# Reading a Nanobody Interface on a LuxR Family Regulator

The surface this nanobody covered was a set of strands and an adjoining helical patch on a LuxR family transcriptional regulator from Enterobacteriaceae. It offered aromatic rings, several lysines and backbone available for hydrogen bonding.

Here was the target: MKKTTCYVKTEIMEHDLTAHFWICPTLTASECCVFELLVKGYTVTQISERRSRSAKTVSIQKHQIYKKLGIRNDVTFWLDLSLSPYVKIKFEPAPVVS

And here was the starting nanobody: EVQLVESGGGVVQPGRSLRLSCAASGFTIDFYGMHWVRQAPGKGLEWIGNINVFGSTDYNPSLKSLVTISRDDSTNTLYLQMNSLRAEDTAIYYCAREKLPGGFSQGDYIFDYWGKGTLVTVSS

Folding the sequences together gives this model.
């Protein structure tokens, strides 16, 4: 049996949380990487630099992600993401660092 | 520590139904894809199906009409409902936890934890 999976985990230090994102397999590998950076708070310019792609390419990828997940725009990003049937989001307490 | 404990096996007559349980501890069951796999005497492992994080199920085509997988997040328990049991359904039934990938992943399922299994014997 075979599957395609996009899973993102990020630490949210300001809130002492780990956020988990499971994405229905509509994203490409590149889109999954861009999505990871988007939820970590990176701008298109920062993603462009980090992935060695033009800002135009990253913007197109971001638009495709938004379309696939039902996100209307940057302002509604988190609301639409939380309501998306293509994304499951879970939070847990961040690991204790000693 | 992660543990999976199957239960509900036993001897049943052909044509009857049986529900197996898999109690999970050490993790939250709906964070993972969860699978049922069986092994008949003298045979290899046969994948029955899964339930993913979204609650969607997928089944072995040869068993699809006979089985239903569900989970109860409040009790952290996975279930396998089997109907119209036949002698060929005699097997040890295992639950297995799907390993979380690091980002994008494509390919065969990888299982990181297995239960010890529960024996189902279909005999008249």
């Amino acid at each position: 049996m075979k599957k395609t999976t996009c899973y993102v985990k990020t630490e949210i230090m300001e809130h002492d949380l780990t956020a988990h994102f499971w994405i229905c397999p509509t994203l490409t590998a590149s889109e999954c990487c861009v999505f990871e950076l988007l939820v970590k708070g990176y701008t298109v310019t920062q993603i462009s630099e980090r992935r060695s792609r033009s800002a135009k390419t990253v913007s197109i990828q971001k638009h495709q992600i938004y379309k696939k997940l039902g996100i209307r725009n940057d302002v509604t990003f988190w609301l639409d993401l939380s309501l998306s049937p293509y994304v499951k989001i879970k939070f847990e307490p961040a690991p204790v660092v000693s | 520590e992660v543990q999976l404990v199957e239960s509900g096996g036993g001897v049943v007559q052909p044509g009857r139904s049986l529900r197996l349980s898999c109690a999970a501890s050490g993790f939250t069951i709906d964070f993972y894809g969860m699978h049922w796999v069986r092994q008949a005497p003298g045979k290899g492992l046969e994948w029955i199906g899964n339930i993913n994080v979204f609650g969607s199920t997928d089944y072995n085509p040869s068993l699809k009409s006979l089985v239903t997988i569900s989970r109860d997040d409040s009790t952290n328990t996975l279930y396998l409902q089997m109907n119209s049991l036949r002698a060929e359904d005699t097997a040890i039934y295992y639950c297995a936890r799907e390993k979380l990938p690091g980002g994008f992943s494509q390919g065969d399922y990888i299982f990181d934890y297995w239960g010890k299994g529960t024996l189902v014997t279909v005999s008249s």

Every structure and binding outcome I describe was predicted computationally, and none was measured in an experiment. Residues are numbered sequentially along each chain, without an antibody numbering scheme.

At the start, the nanobody's CDR3 loop ran along a target strand, pairing backbone to backbone with K3, T5 and Y7. Its CDR1 and CDR2 loops lay over target W22, K88 and K90. Each candidate was made from the best design so far, the incumbent, and compared with it.

## 1. G102Y

Set against the starting design, G102Y in CDR3 was predicted to bind far better. The glycine had made no steady contact. The tyrosine lay against target Y7, V8, K9 and E36, and hydrogen-bonded to E36 and the backbone of K9. I inferred that its ring covered unused surface while its polar groups found partners. This candidate became the incumbent.

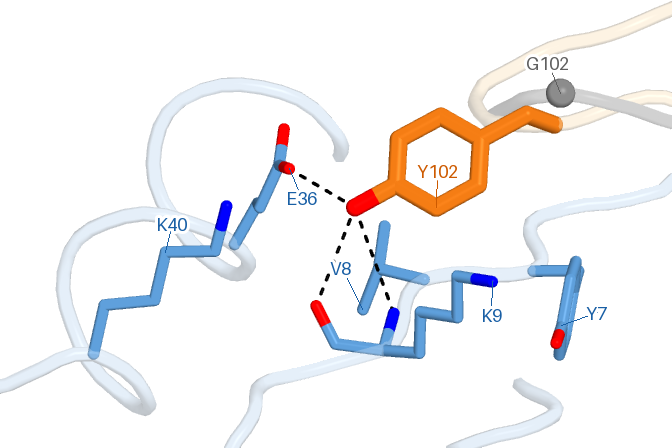
G102Y beside target Y7, V8, K9 and E36, with the old side chain gray, the new one orange and the target's residues blue. These views use one predicted model apiece and draw its polar contacts as dashes; a bond that most other predictions lack is treated as absent in the text.

## 2. G103I

My read on G103I, one step along CDR3, was a large loss in predicted affinity. Isoleucine kept glycine's backbone hydrogen bond to target Y7 and added contact with C32, C33 and E36. However, binder L100 left target W22, binder Y102 left target Y7, and binder D30 lost its salt bridge to target K88. Fitting a side chain against the helix seemed to shift the wider interface.

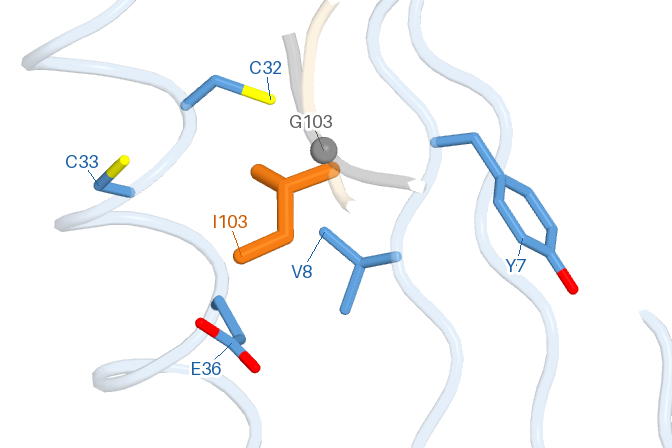
G103I with target Y7, C32, C33 and E36.

## 3. D30K

For D30K in CDR1, the computed verdict was strongly detrimental. The aspartate had formed salt bridges with target K88 and K90, whereas the lysine found no lasting partner. Reversing the charge removed that attraction and probably added repulsion.

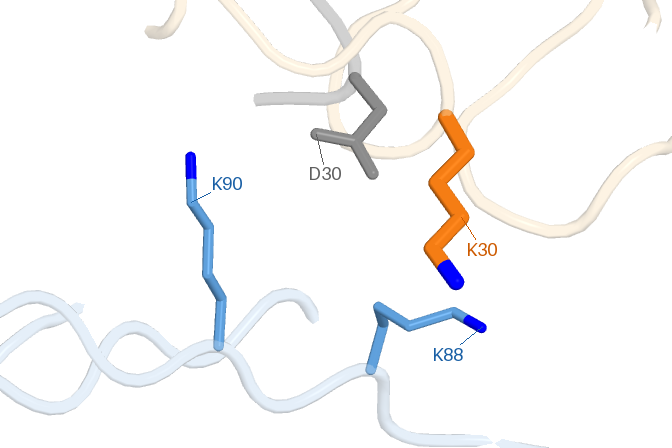
D30K near target K88 and K90.

## 4. L100D

Compared with the incumbent, L100D in CDR3 had far inferior predicted binding. Leucine had rested against the rings of target Y7 and W22. With aspartate, the complex could not be modelled reliably, so I had no new contacts to inspect. A short, charged side chain would plausibly be costly to shield from water between those rings.

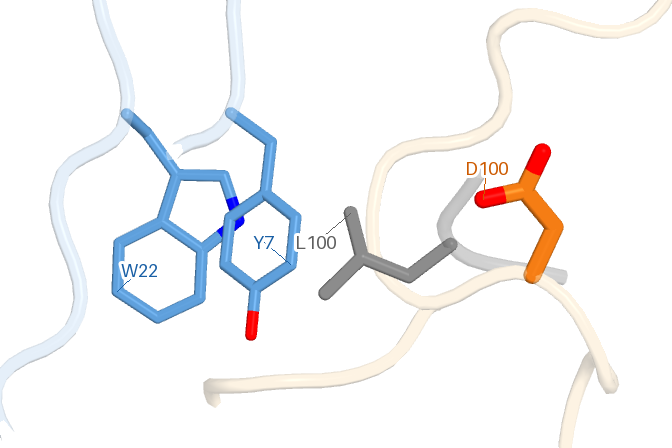
L100D with target Y7 and W22.

## 5. L100I

I read L100I as probably making no real difference to predicted affinity. Isoleucine stayed against target W22 and traded Y7 for T5. A hydrophobic side chain of the same size apparently served about as well despite its different branching. The incumbent kept its leucine.

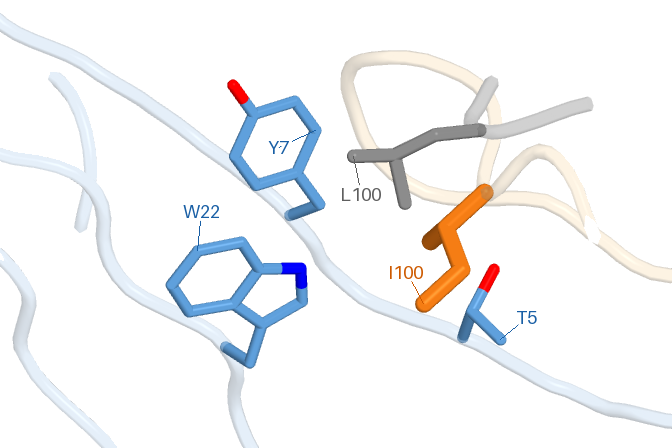
L100I among target T5, Y7 and W22.

## 6. F31Y

The prediction for F31Y in CDR1 came back detrimental. Phenylalanine had touched target H20, W22 and K90, and tyrosine held on to W22 and K90 but lost H20. The added hydroxyl may have needed room or water, moving the ring away from the histidine.

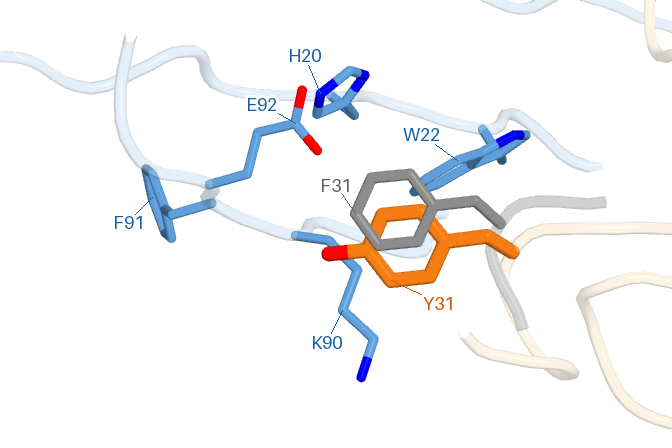
F31Y beside target H20, W22 and K90.

## 7. F104R

Against the incumbent, F104R in CDR3 was expected to bind far less well. The phenylalanine had nestled among target T4, T28, A29 and C32, between strand and helix. The arginine variant gave no trustworthy arrangement of the two proteins. I suspected that this uncharged patch had little to offer a long, positive side chain.

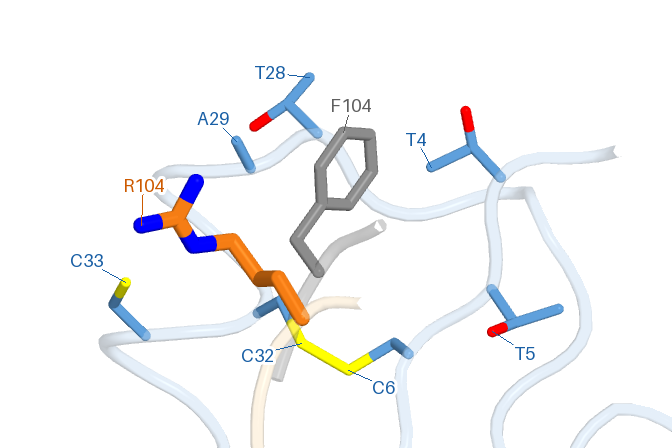
F104R with target T4, T28, A29 and C32.

## 8. F104P

My reading of F104P was a steep drop in modelled affinity. Proline still touched target A29 and C32, but no longer reached T4 or T28. Binder E98 also lost its salt bridge to target K3, and binder Q106 its hydrogen bond to target T4. Proline is smaller than phenylalanine and constrains the backbone, so it may have both underfilled the site and distorted the loop.

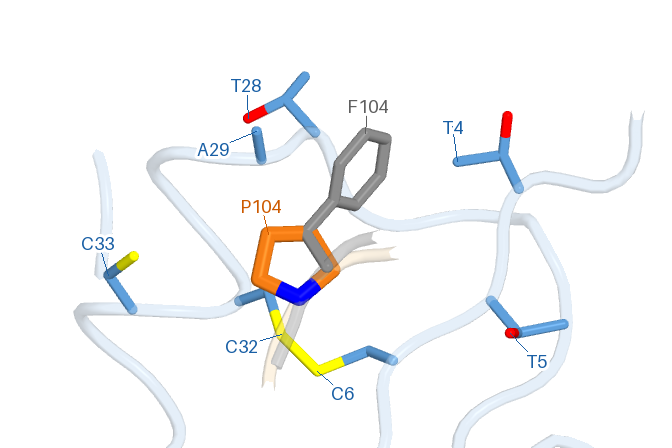
F104P among target T4, T28, A29 and C32.

## 9. G103V

The computed verdict on G103V in CDR3 was detrimental. Valine preserved the backbone bond to target Y7 and reached C32, C33 and E36. Meanwhile, binder L100 came away from target W22, and binder Y102 from target Y7 and V8. The penalty was milder than with isoleucine, but again the new packing seemed to come at the neighbours' expense.

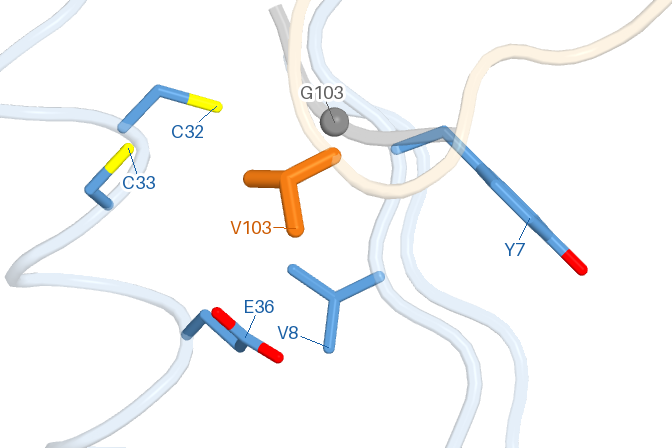
G103V near target Y7, C32, C33 and E36.

## 10. G107W

Weighed against the incumbent, G107W in CDR3 fell far short in predicted binding. Glycine had paired its backbone with that of target K3, and with tryptophan no dependable complex emerged. The large ring may not have fitted, or the loop may have needed glycine's backbone freedom.

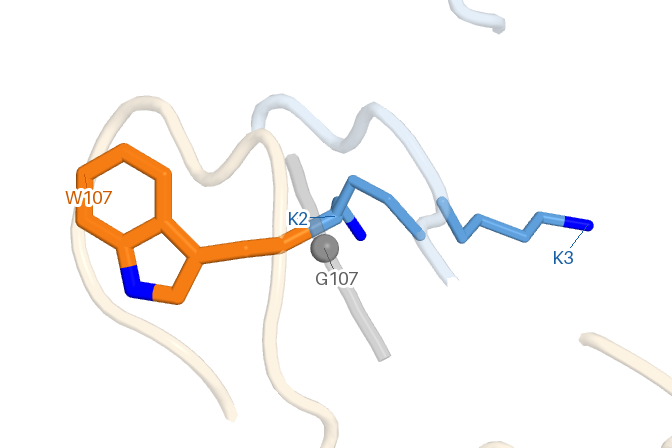
G107W beside target K2 and K3.

## 11. L100G

I took L100G in CDR3 to be a large loss in computed affinity. Where leucine had spanned target Y7 and W22, glycine only grazed Y7, and binder Q106 stopped packing against target T4. Removing the side chain probably uncovered the aromatic patch and loosened the loop.

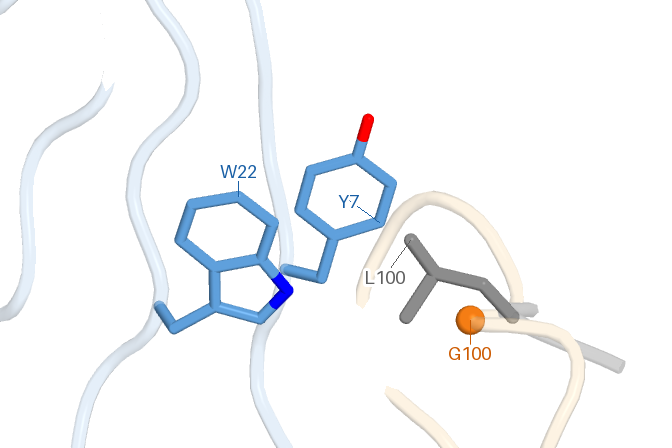
L100G with target Y7 and W22.

## 12. L100Q

For L100Q, the predicted effect was inconsequential, and leucine stayed. Glutamine lay against target Y7 and W22, as leucine had. Taken with the other mutations here, this suggested that the site needed a neutral side chain with enough reach, and could tolerate a polar tip.

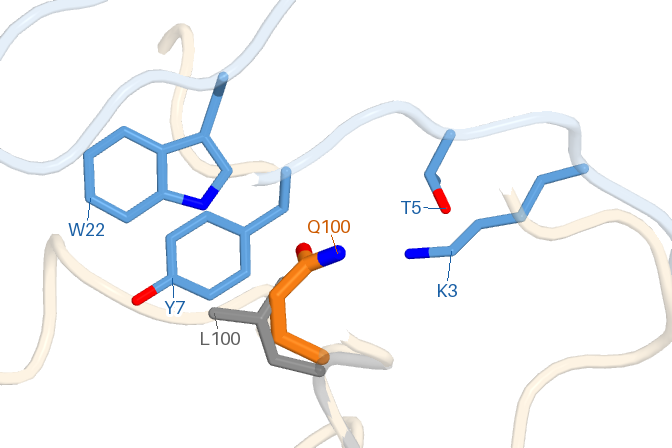
L100Q among target T5, Y7 and W22.

## 13. V53Y

Set beside the incumbent, V53Y in CDR2 had superior predicted binding. Tyrosine kept valine's contact with target W22 and its backbone hydrogen bond to target K88, although it no longer packed against that lysine. Elsewhere, binder F31 gained contact with target E92. A broader ring against the tryptophan may have helped, but the contacts did not settle the cause. This candidate, carrying both G102Y and V53Y, became the incumbent.

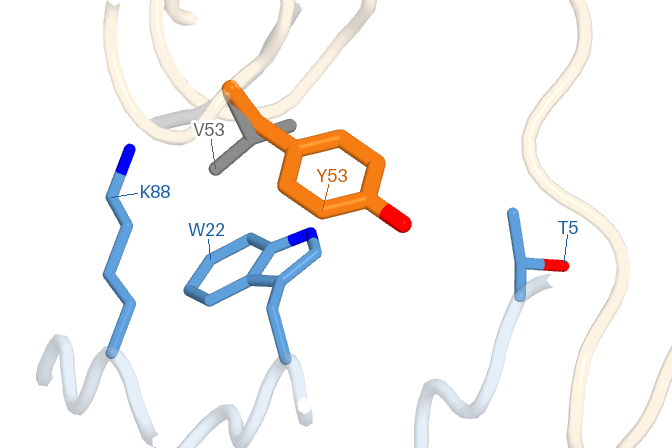
V53Y near target T5, W22 and K88.

## 14. F104R

My read on F104R in CDR3, now made alongside V53Y, was again a large loss in predicted affinity. Phenylalanine had still occupied the patch formed by target T4, T28, A29 and C32, and arginine again left the nanobody's placement uncertain. The change in CDR2 evidently did not compensate.

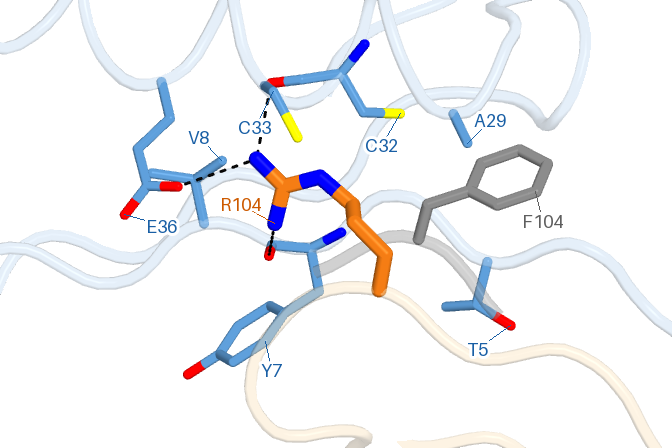
F104R beside target A29, C32, C33 and E36.

## 15. Y102W

Y102W in CDR3 was computed to be strongly detrimental. Tyrosine had combined packing along target Y7, V8, K9 and E36 with hydrogen bonds to K9 and E36. The tryptophan variant yielded no reliable structure of the complex. I inferred that an aromatic ring alone was insufficient, and that tyrosine's size, its hydroxyl or both mattered.

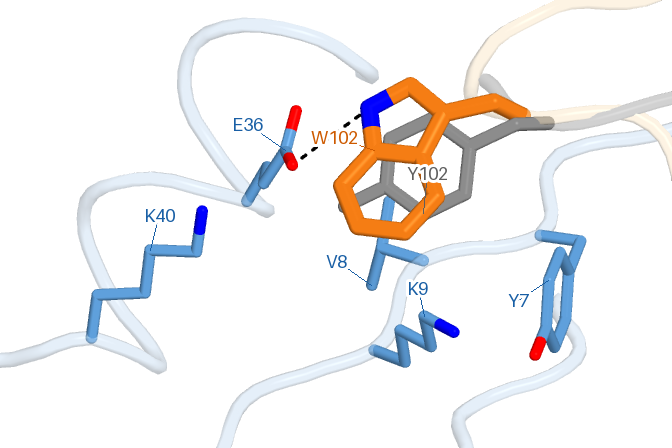
Y102W with target Y7, V8, K9 and E36.

## 16. G103S

Next to the incumbent, G103S in CDR3 was predicted to bind far more weakly. Glycine had hydrogen-bonded to the backbone of target Y7, but the serine complex was too uncertain to interpret. Since serine is smaller than valine, bulk alone seemed an incomplete explanation. The position may have favored a backbone shape that glycine adopts most easily.

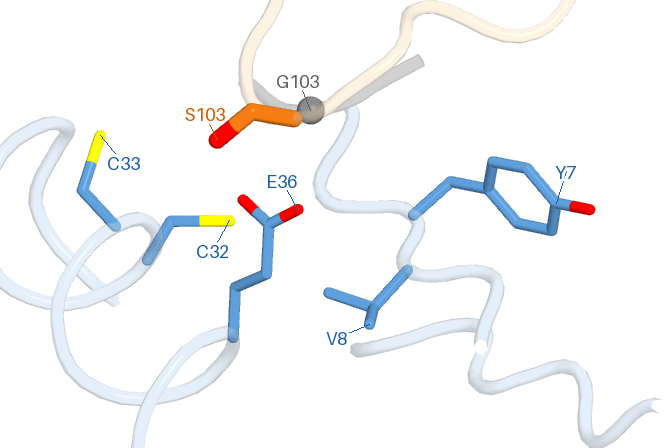
G103S near target Y7, C32, C33 and E36.

## 17. G103H

I read G103H as a heavy loss in expected affinity. The nanobody could not be placed with confidence, so I could not tell whether the backbone bond to target Y7 survived. A histidine ring would plausibly crowd the target helix, and every replacement tried here had fared worse than glycine.

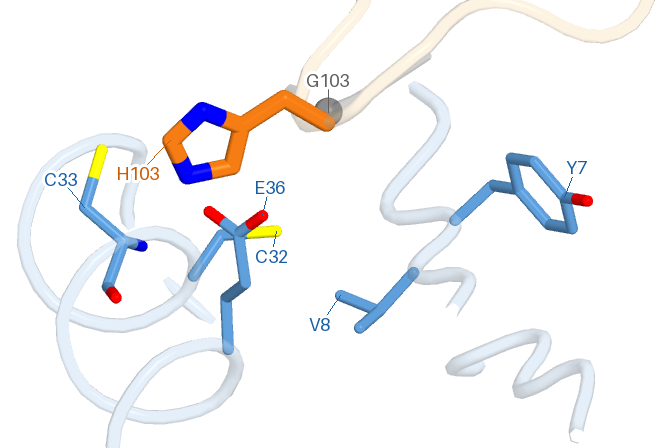
G103H among target Y7, C32, C33 and E36.

## 18. S105L

The modelled verdict on S105L in CDR3 was strongly detrimental. The backbone bond to target T5 persisted, and binder P101 gained contact with target T5 and Y7. Farther away, binder D30 lost its salt bridge to target K88, binder F31 its backbone hydrogen bond to target W22, and binder F54 its contact with target I23. The local contacts did not explain the result, though the distant losses suggested that the whole nanobody had shifted.

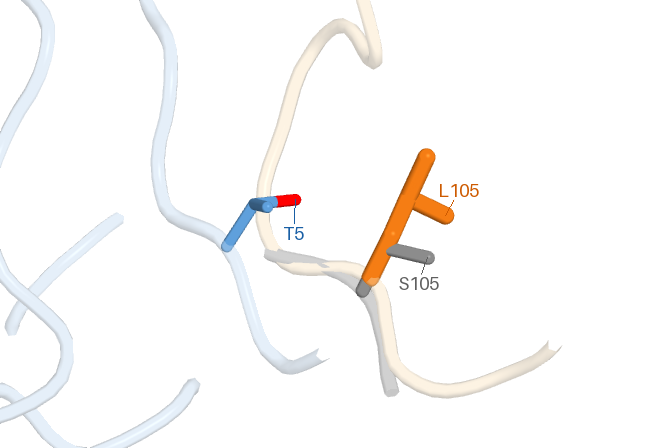
S105L beside target T5.

## What this target wanted from a binder

The best design carried V53Y and G102Y, and it was predicted to bind far better than the start, with a confidently modelled interface.

Its sequence was: EVQLVESGGGVVQPGRSLRLSCAASGFTIDFYGMHWVRQAPGKGLEWIGNINYFGSTDYNPSLKSLVTISRDDSTNTLYLQMNSLRAEDTAIYYCAREKLPYGFSQGDYIFDYWGKGTLVTVSS

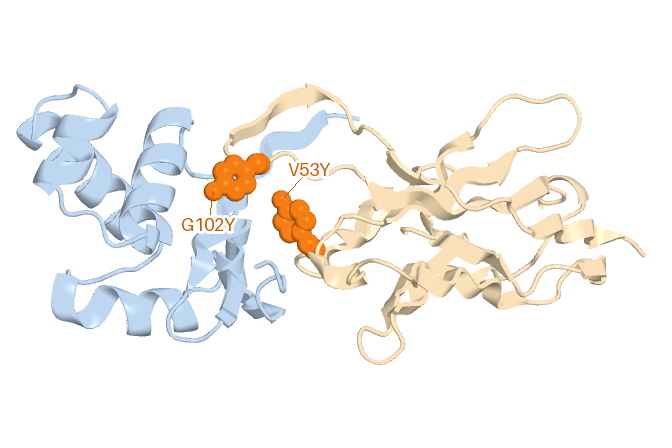
The whole final complex, with the target pale blue, the binder pale orange and the side chains that differ from the start as orange spheres.

The predictions favored a CDR3 that paired its backbone with the target strand, with binder G103, S105 and G107 facing target Y7, T5 and K3. Along that loop, they favored tyrosine at 102 for packing and hydrogen bonding with target K9 and E36, and phenylalanine at 104 between strand and helix. At binder position 100, they accepted a neutral side chain long enough to reach target W22, whether leucine, isoleucine or glutamine.

Beyond CDR3, they favored aspartate at binder position 30 opposite target K88 and K90, with phenylalanine at 31 and tyrosine at 53 around target W22. Binder F54 joined that aromatic cluster, while binder W47, E98, Q106 and Y109 met the start of the target chain, although none of these was varied.

The predictions argued against a positive charge at binder positions 30 or 104, aspartate or glycine at 100, proline at 104, tyrosine at 31 and tryptophan at 102. They also disfavored added bulk at 105 or 107, and every side chain tried at 103. On this surface, I would judge any new contact by what it costs the rest of the interface.